Designing a minibinder for a phenylalanine--tRNA ligase domain

The target is the FDX-ACB domain of the phenylalanine--tRNA ligase beta subunit from Ehrlichia canis.

Target sequence: SCYQSVKRDFAFLIDKDTSVQHLIDVTKNSNPVLIDNVTVFDLYEGNSIGDNKLSVALSVTFNPVDHTLNDQEIKDASDLIINAVAEKLGGVLR

Starting 63-residue binder: NEEEELNRPSPYPGLTRRQIRQIIQFGAENGLPLRAVKRLIAMPAGRYARYMRRVAREAAARR

This is the structural model for those sequences.
Amino acid sequence: SCYQSVKRDFAFLIDKDTSVQHLIDVTKNSNPVLIDNVTVFDLYEGNSIGDNKLSVALSVTFNPVDHTLNDQEIKDASDLIINAVAEKLGGVLR
Amino acid sequence: NEEEELNRPSPYPGLTRRQIRQIIQFGAENGLPLRAVKRLIAMPAGRYARYMRRVAREAAARR
Repeated sequence: SCYQSVKRDFAFLIDKDTSVQHLIDVTKNSNPVLIDNVTVFDLYEGNSIGDNKLSVALSVTFNPVDHTLNDQEIKDASDLIINAVAEKLGGVLR
Repeated sequence: NEEEELNRPSPYPGLTRRQIRQIIQFGAENGLPLRAVKRLIAMPAGRYARYMRRVAREAAARR
């Protein structure tokens, strides 16, 4: 692609038993044409006693096919990620 | 936000961000859950080095 790539980072609280690869797959599959790469780059403790969750930092690269993304398109793609992680993994954006 | 995540204290002294990324990549490639990867990050540095040598050896053997 000759159009500008865009990189966005996210932090989610996600159940400890979630497969790392499954999180990556759910994220990429929210927008498989636009999303080029998903990388988990850090893990932190969850924030509550009795909490079975971890805080997961992931980076998503959008690689547009036929135009340069504007701010609204980046927001919409980010919302698709947030919604997919919530729906399929019960993950919550931090 | 990205800056807040980068500014969080590291609970794992002695590990670089590159090493954390390598451990996470290892976990993804081996189908590990988040809790197992978190435990690997907490592992003493000598065990991390053994795991990374194993990963490198396995990758070389598959070529």

The site on the target combines a hydrophobic patch around Val20 and Leu43, a strand spanning Thr39 to Tyr44, and a loop from Lys16 to Ser19. All structures and binding changes here are computational predictions, not observations. Each design mutates the template, meaning the best binder so far.

What happens when Ala28, which rests against target Val20, goes to Asn? The design is predicted to bind more weakly. Asn28 also reaches target Ile24, but binder Leu34 loses contact with target Val20, suggesting that the larger side chain disturbs the fit.

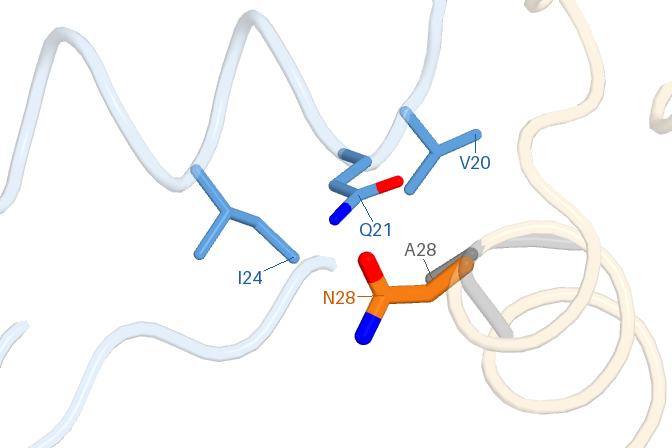
Ala28 to Asn, with the old side chain gray, the new one orange, and target Val20, Gln21 and Ile24 blue. Here and below, any dashes link polar atoms that lie close in one sampled model; only those that persist from model to model count as bonds in the text.

What about Ile20 to Val with Val37 to Ala? Binder Ile20 grazes target Phe41 and Asp42, while Val37 presses on target Val20 and Leu43. The calculation strongly favors the pair, which becomes the template. Ala37 only brushes those partners, and binder Ile24 now reaches target Leu43. Binder Tyr12 and Arg21 gain contacts with target Asp42 and Thr39, respectively, though Lys38 loses its salt bridge to target Glu45. Smaller side chains may let the helices settle closer.

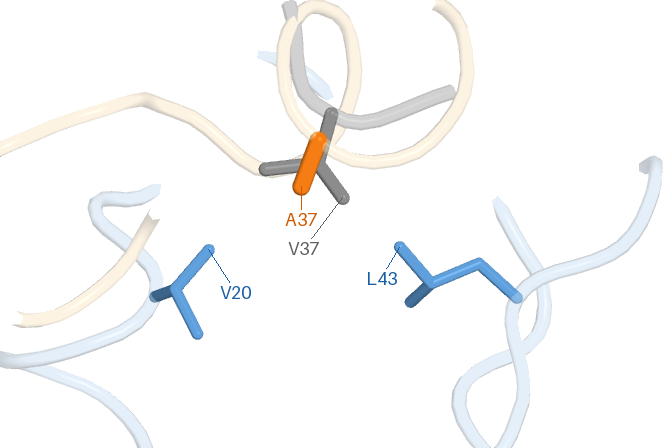
Val37 to Ala, beside target Val20 and Leu43.

Does Tyr51 to Ala matter, at a fourth-helix position with no lasting target contact? It is predicted to be harmless, and the template stays. Ala51 makes no steady contact either.

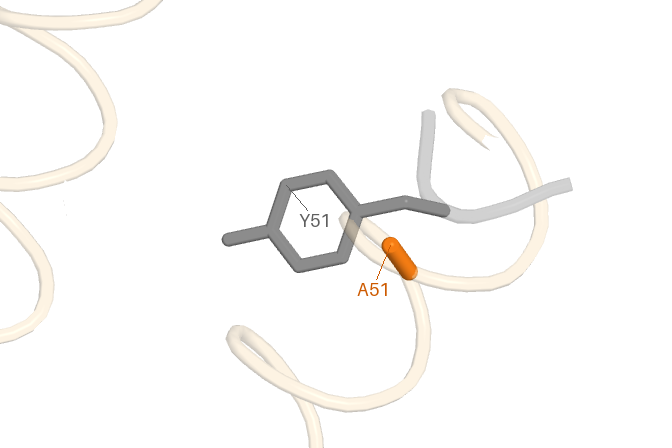
Tyr51 to Ala, with no target residue close enough to draw.

How do Arg21 to Leu, Arg35 to Met and Ile41 to Pro fare together? Arg21 lies against target Thr39 and Phe41, Arg35 holds target Lys16 and pairs with Asp17, and Ile41 skims target Asp42 and Leu43. The combination is predicted to be severely damaging, and the binder cannot be placed reliably. Proline may break the third helix and Met cannot form the salt bridge, but their effects are not separated.

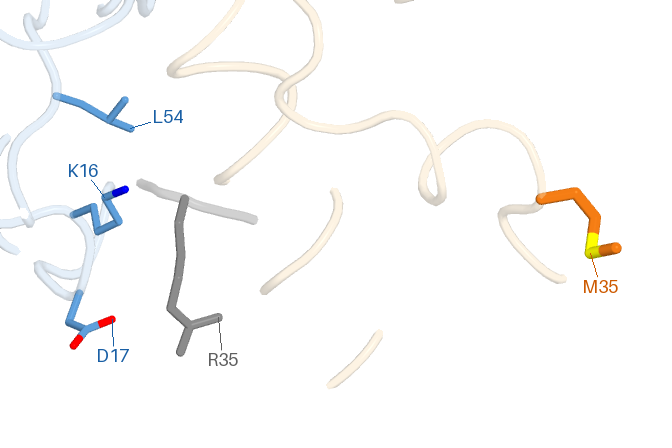
Arg35 to Met, overlaid on the template's pose, near target Lys16, Asp17 and Leu54.

What comes of Tyr12 to Asn, Ala28 to Thr and Pro33 to Thr? Tyr12 hydrogen-bonds to target Asp42 and the Leu43 backbone, Ala28 meets target Val20 and Gln21, and Pro33 touches target Asp17. The set is expected to hurt. The threonines add contacts with target Ile24 and Thr18, but Asn12 keeps only the Asp42 bond, and binder Glu2 loses a salt bridge to target Lys7. These losses or crowding at position 28 could be responsible.

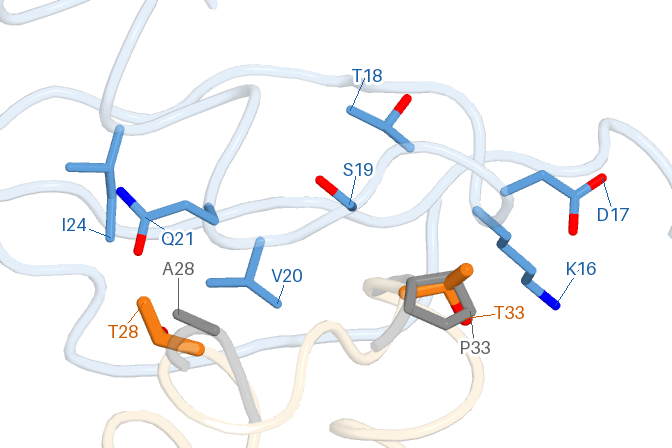
Pro33 to Thr and Ala28 to Thr, with target Lys16 through Gln21 and Ile24.

And Ala28 to Met, Leu32 to Met and Ala37 to Phe? All three sit by target Val20: Ala28 against it, Leu32 bonded backbone to backbone, and Ala37 in glancing contact. This design is heavily disfavored by the calculation, with no dependable bound structure. Bulky replacements for both alanines probably hold the helices off the target.

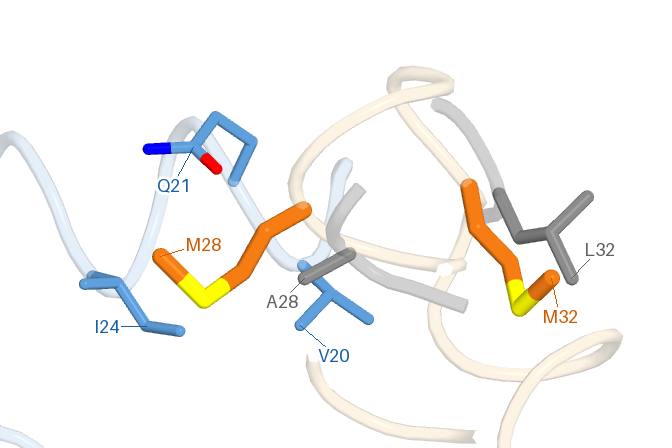
Ala28 to Met and Leu32 to Met, near target Val20, Gln21 and Ile24.

What does Tyr48 to Arg do, where the fourth helix has no steady hold on the target? The design is predicted to bind more tightly and becomes the template. Arg48 makes no lasting contact, but binder Lys38 gains packing with target Tyr44 and regains its salt bridge to target Glu45. The effect appears to be indirect.

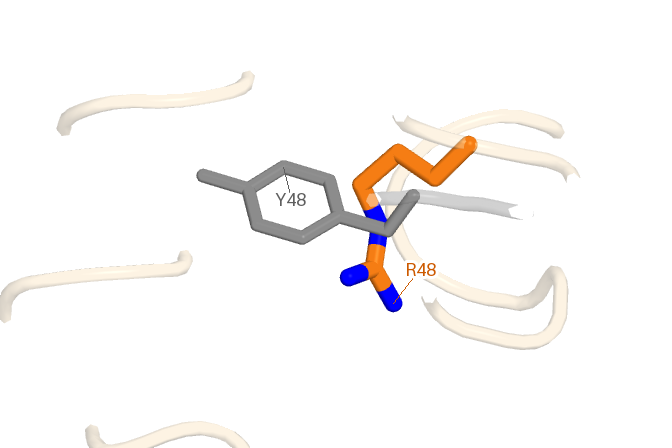
Tyr48 to Arg, with no target residue within drawing range.

How does Ile24 to His fare, where the second helix nestles against target Val40, Asp42 and Leu43? Binding is predicted to be far weaker, and no convincing complex emerges. A polar ring is probably a poor substitute for a branched hydrophobic side chain here.

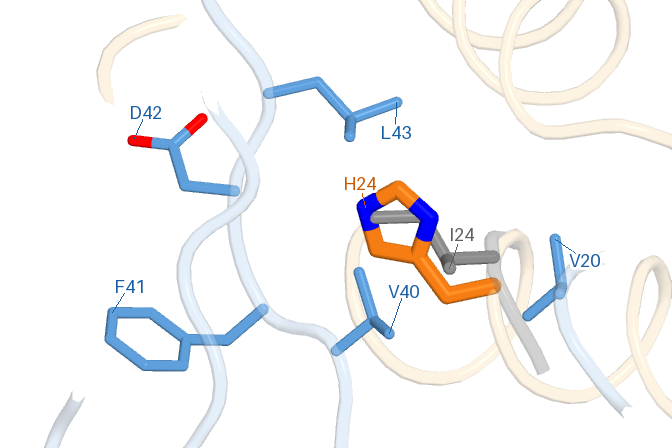
Ile24 to His, facing target Val20 and Val40 through Leu43.

What about Tyr12 to Asn, Phe26 to Leu and Ala28 to Gln? Tyr12 bonds to the backbone of target Leu43, Phe26 has no regular partner, and Ala28 touches target Val20 and Gln21. The calculation disfavors the trio. Asn12 bonds to target Asp42 instead, while Gln28 reaches target Ile24 and hydrogen-bonds to Gln21. The new bonds may not repay the lost one or the added bulk.

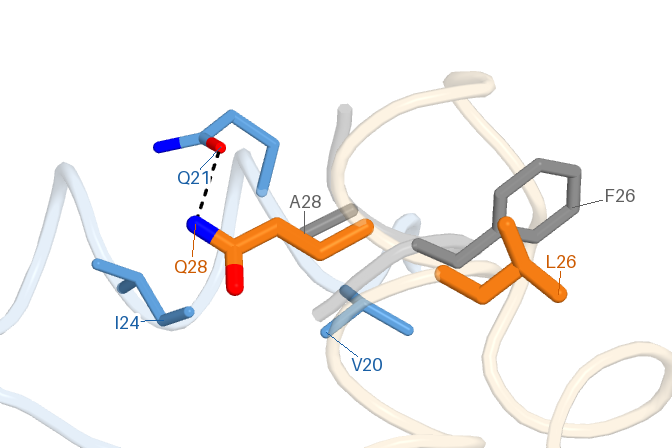
Ala28 to Gln and Phe26 to Leu, with target Val20, Gln21 and Ile24.

What follows from Ala28 to Gly with Ile41 to Ser? Ala28 leans on target Val20 and Gln21, and Ile41 brushes target Asp42 and Leu43. The pair is expected to hurt badly, leaving the binder's placement uncertain. Both mutations remove nonpolar surface and may loosen their helices.

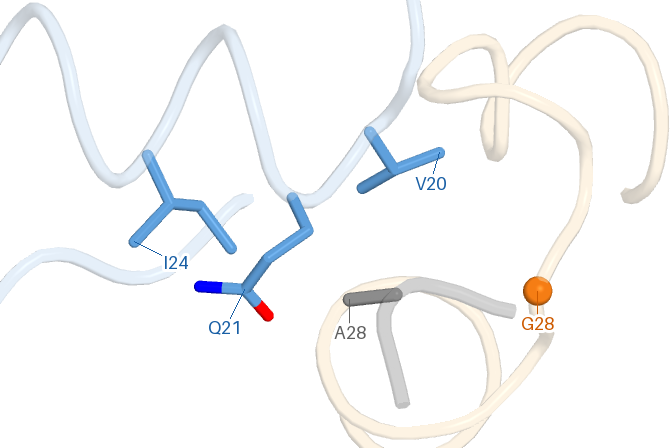
Ala28 to Gly, overlaid on the template's pose, near target Val20, Gln21 and Ile24.

How about Tyr12 to Arg, Arg21 to Tyr and Ile24 to Tyr? The old residues line the target strand from Thr39 to Leu43, with Arg21 also near the like charge of target Lys7. Together the mutations are predicted to be very harmful. Both new tyrosines contact the strand, but Arg12 loses the backbone bond and binder Leu34 parts from target Ile14. As with His, a ring at position 24 may fit poorly.

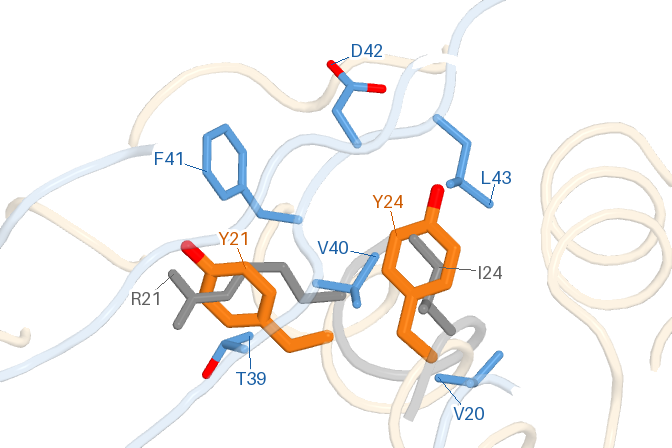
Ile24 to Tyr and Arg21 to Tyr, along target Val20 and Thr39 through Leu43.

What is the effect of Leu32 to Ala, in the loop that hydrogen-bonds to target Val20? It is predicted to be tolerated, leaving the template unchanged. The bond survives, presumably because it uses only backbone atoms.

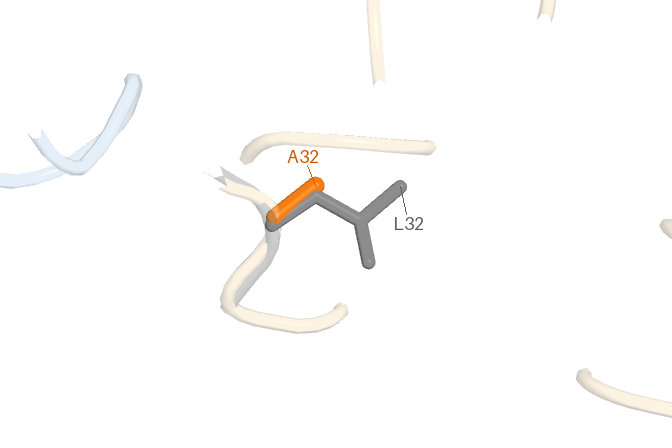
Leu32 to Ala, with no target residue near enough to show.

What happens with Ala28 to Gly and Ala37 to Leu? Ala28 contacts target Val20 and Gln21, while Ala37 just reaches target Val20 and Leu43. The design is predicted to bind much more weakly. Gly28 hardly meets its partners and Leu37 presses on target Val20, while binder Ile24, Leu34 and Lys38 lose target Leu43, Ile14 and Tyr44, respectively. Leucine may wedge the surfaces apart, though glycine could contribute too.

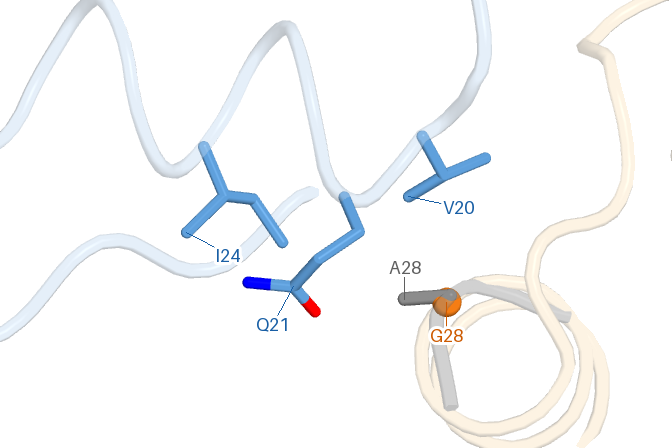
Ala28 to Gly, beside target Val20, Gln21 and Ile24.

What of Lys38 to Tyr? The lysine lies along target Leu43, Tyr44 and Leu54 and forms a salt bridge with Glu45. The swap is predicted to be harmless but is not carried forward. Tyr38 keeps that packing and hydrogen-bonds to target Glu45, apparently doing much the same job.

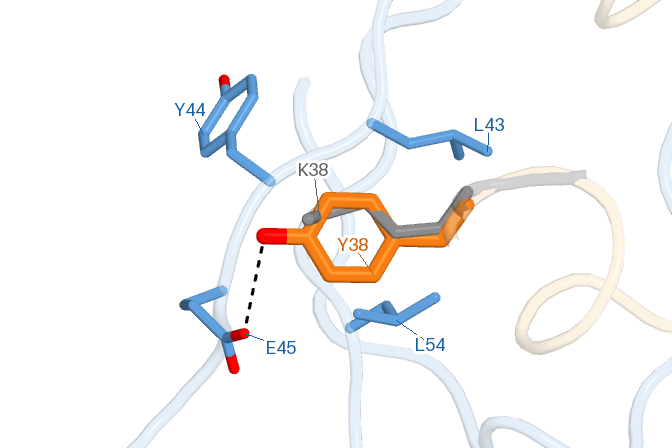
Lys38 to Tyr, among target Leu43, Tyr44, Glu45 and Leu54.

How do Tyr12 to His, Leu32 to Gly and Ile41 to Val fare? Tyr12 and Leu32 bond to the target backbone at Leu43 and Val20, and Ile41 grazes target Asp42 and Leu43. The set is disfavored by the calculation. Gly32 keeps its bond, but His12 switches to target Asp42, Val41 loses touch, and binder Ala28 leaves target Gln21. Several small losses may add up.

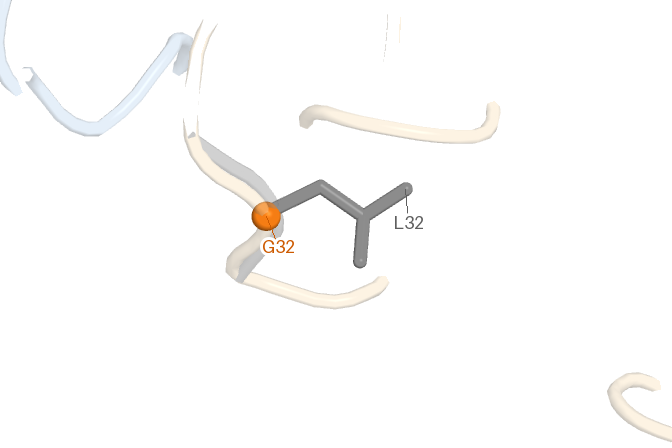
Leu32 to Gly, with no target residue close enough to appear.

What does Ala28 to Thr do alone, against target Val20 and Gln21? It is expected to hurt. Like Asn and Gln, Thr adds a contact with target Ile24 without benefit, which suggests that this spot suits a small, helix-forming side chain.

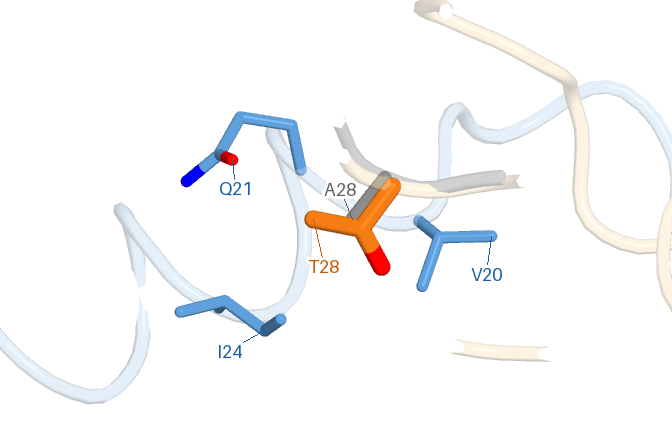
Ala28 to Thr, next to target Val20, Gln21 and Ile24.

What comes of Pro33 to Ile, Ile41 to Leu and Tyr51 to Ala? Pro33 touches target Asp17, Ile41 skims target Asp42 and Leu43, and Tyr51 has no steady partner. The combination is predicted to be advantageous and becomes the template. Ile33 covers target Asp17 and Thr18, and Leu41 settles onto target Leu43. Since Tyr51 to Ala is neutral alone on an earlier template, this added packing is the likelier cause.

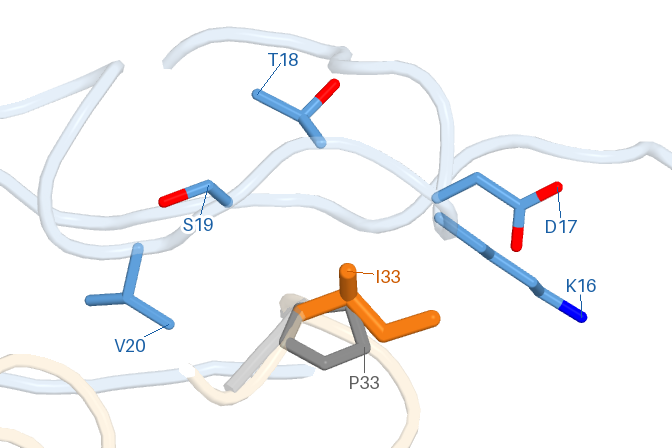
Pro33 to Ile, beside target Lys16 through Val20.

That design is the best overall and is predicted to bind far more tightly than the start. It carries Ile20 to Val, Pro33 to Ile, Val37 to Ala, Ile41 to Leu, Tyr48 to Arg and Tyr51 to Ala.

Final sequence: NEEEELNRPSPYPGLTRRQVRQIIQFGAENGLILRAAKRLLAMPAGRRARAMRRVAREAAARR

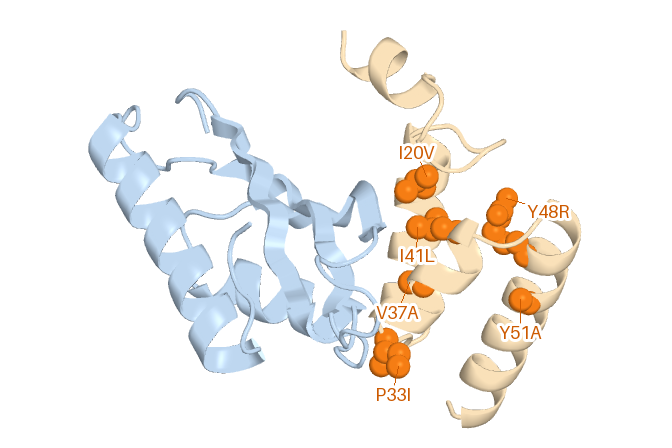
The final complex, with the target pale blue, the binder pale orange, and side chains that differ from the start as orange spheres.

What does this target want from a binder? The predictions favor aliphatic packing: binder Ile24 and Leu41 against target Leu43, Ile33 on the target loop, and Leu34 against target Ile14, Val20 and Val56. Backbone hydrogen bonds from binder positions 32, 34 and 35 secure that loop and target Val20. Around this core, the favored designs keep Tyr12 bonded to the target strand, Arg21 lying along it, and Arg35 paired with target Asp17. Lys or Tyr at position 38 can engage target Glu45, and Arg is preferred to Tyr at 48 despite making no steady contact.

The predictions also favor Ala at binder positions 28 and 37. They argue against larger residues at either and against rings at 24, and they disfavor combinations that replace Tyr12 or put Gly or Pro in the contacting helices. A close fit appears to matter more than extra contacts.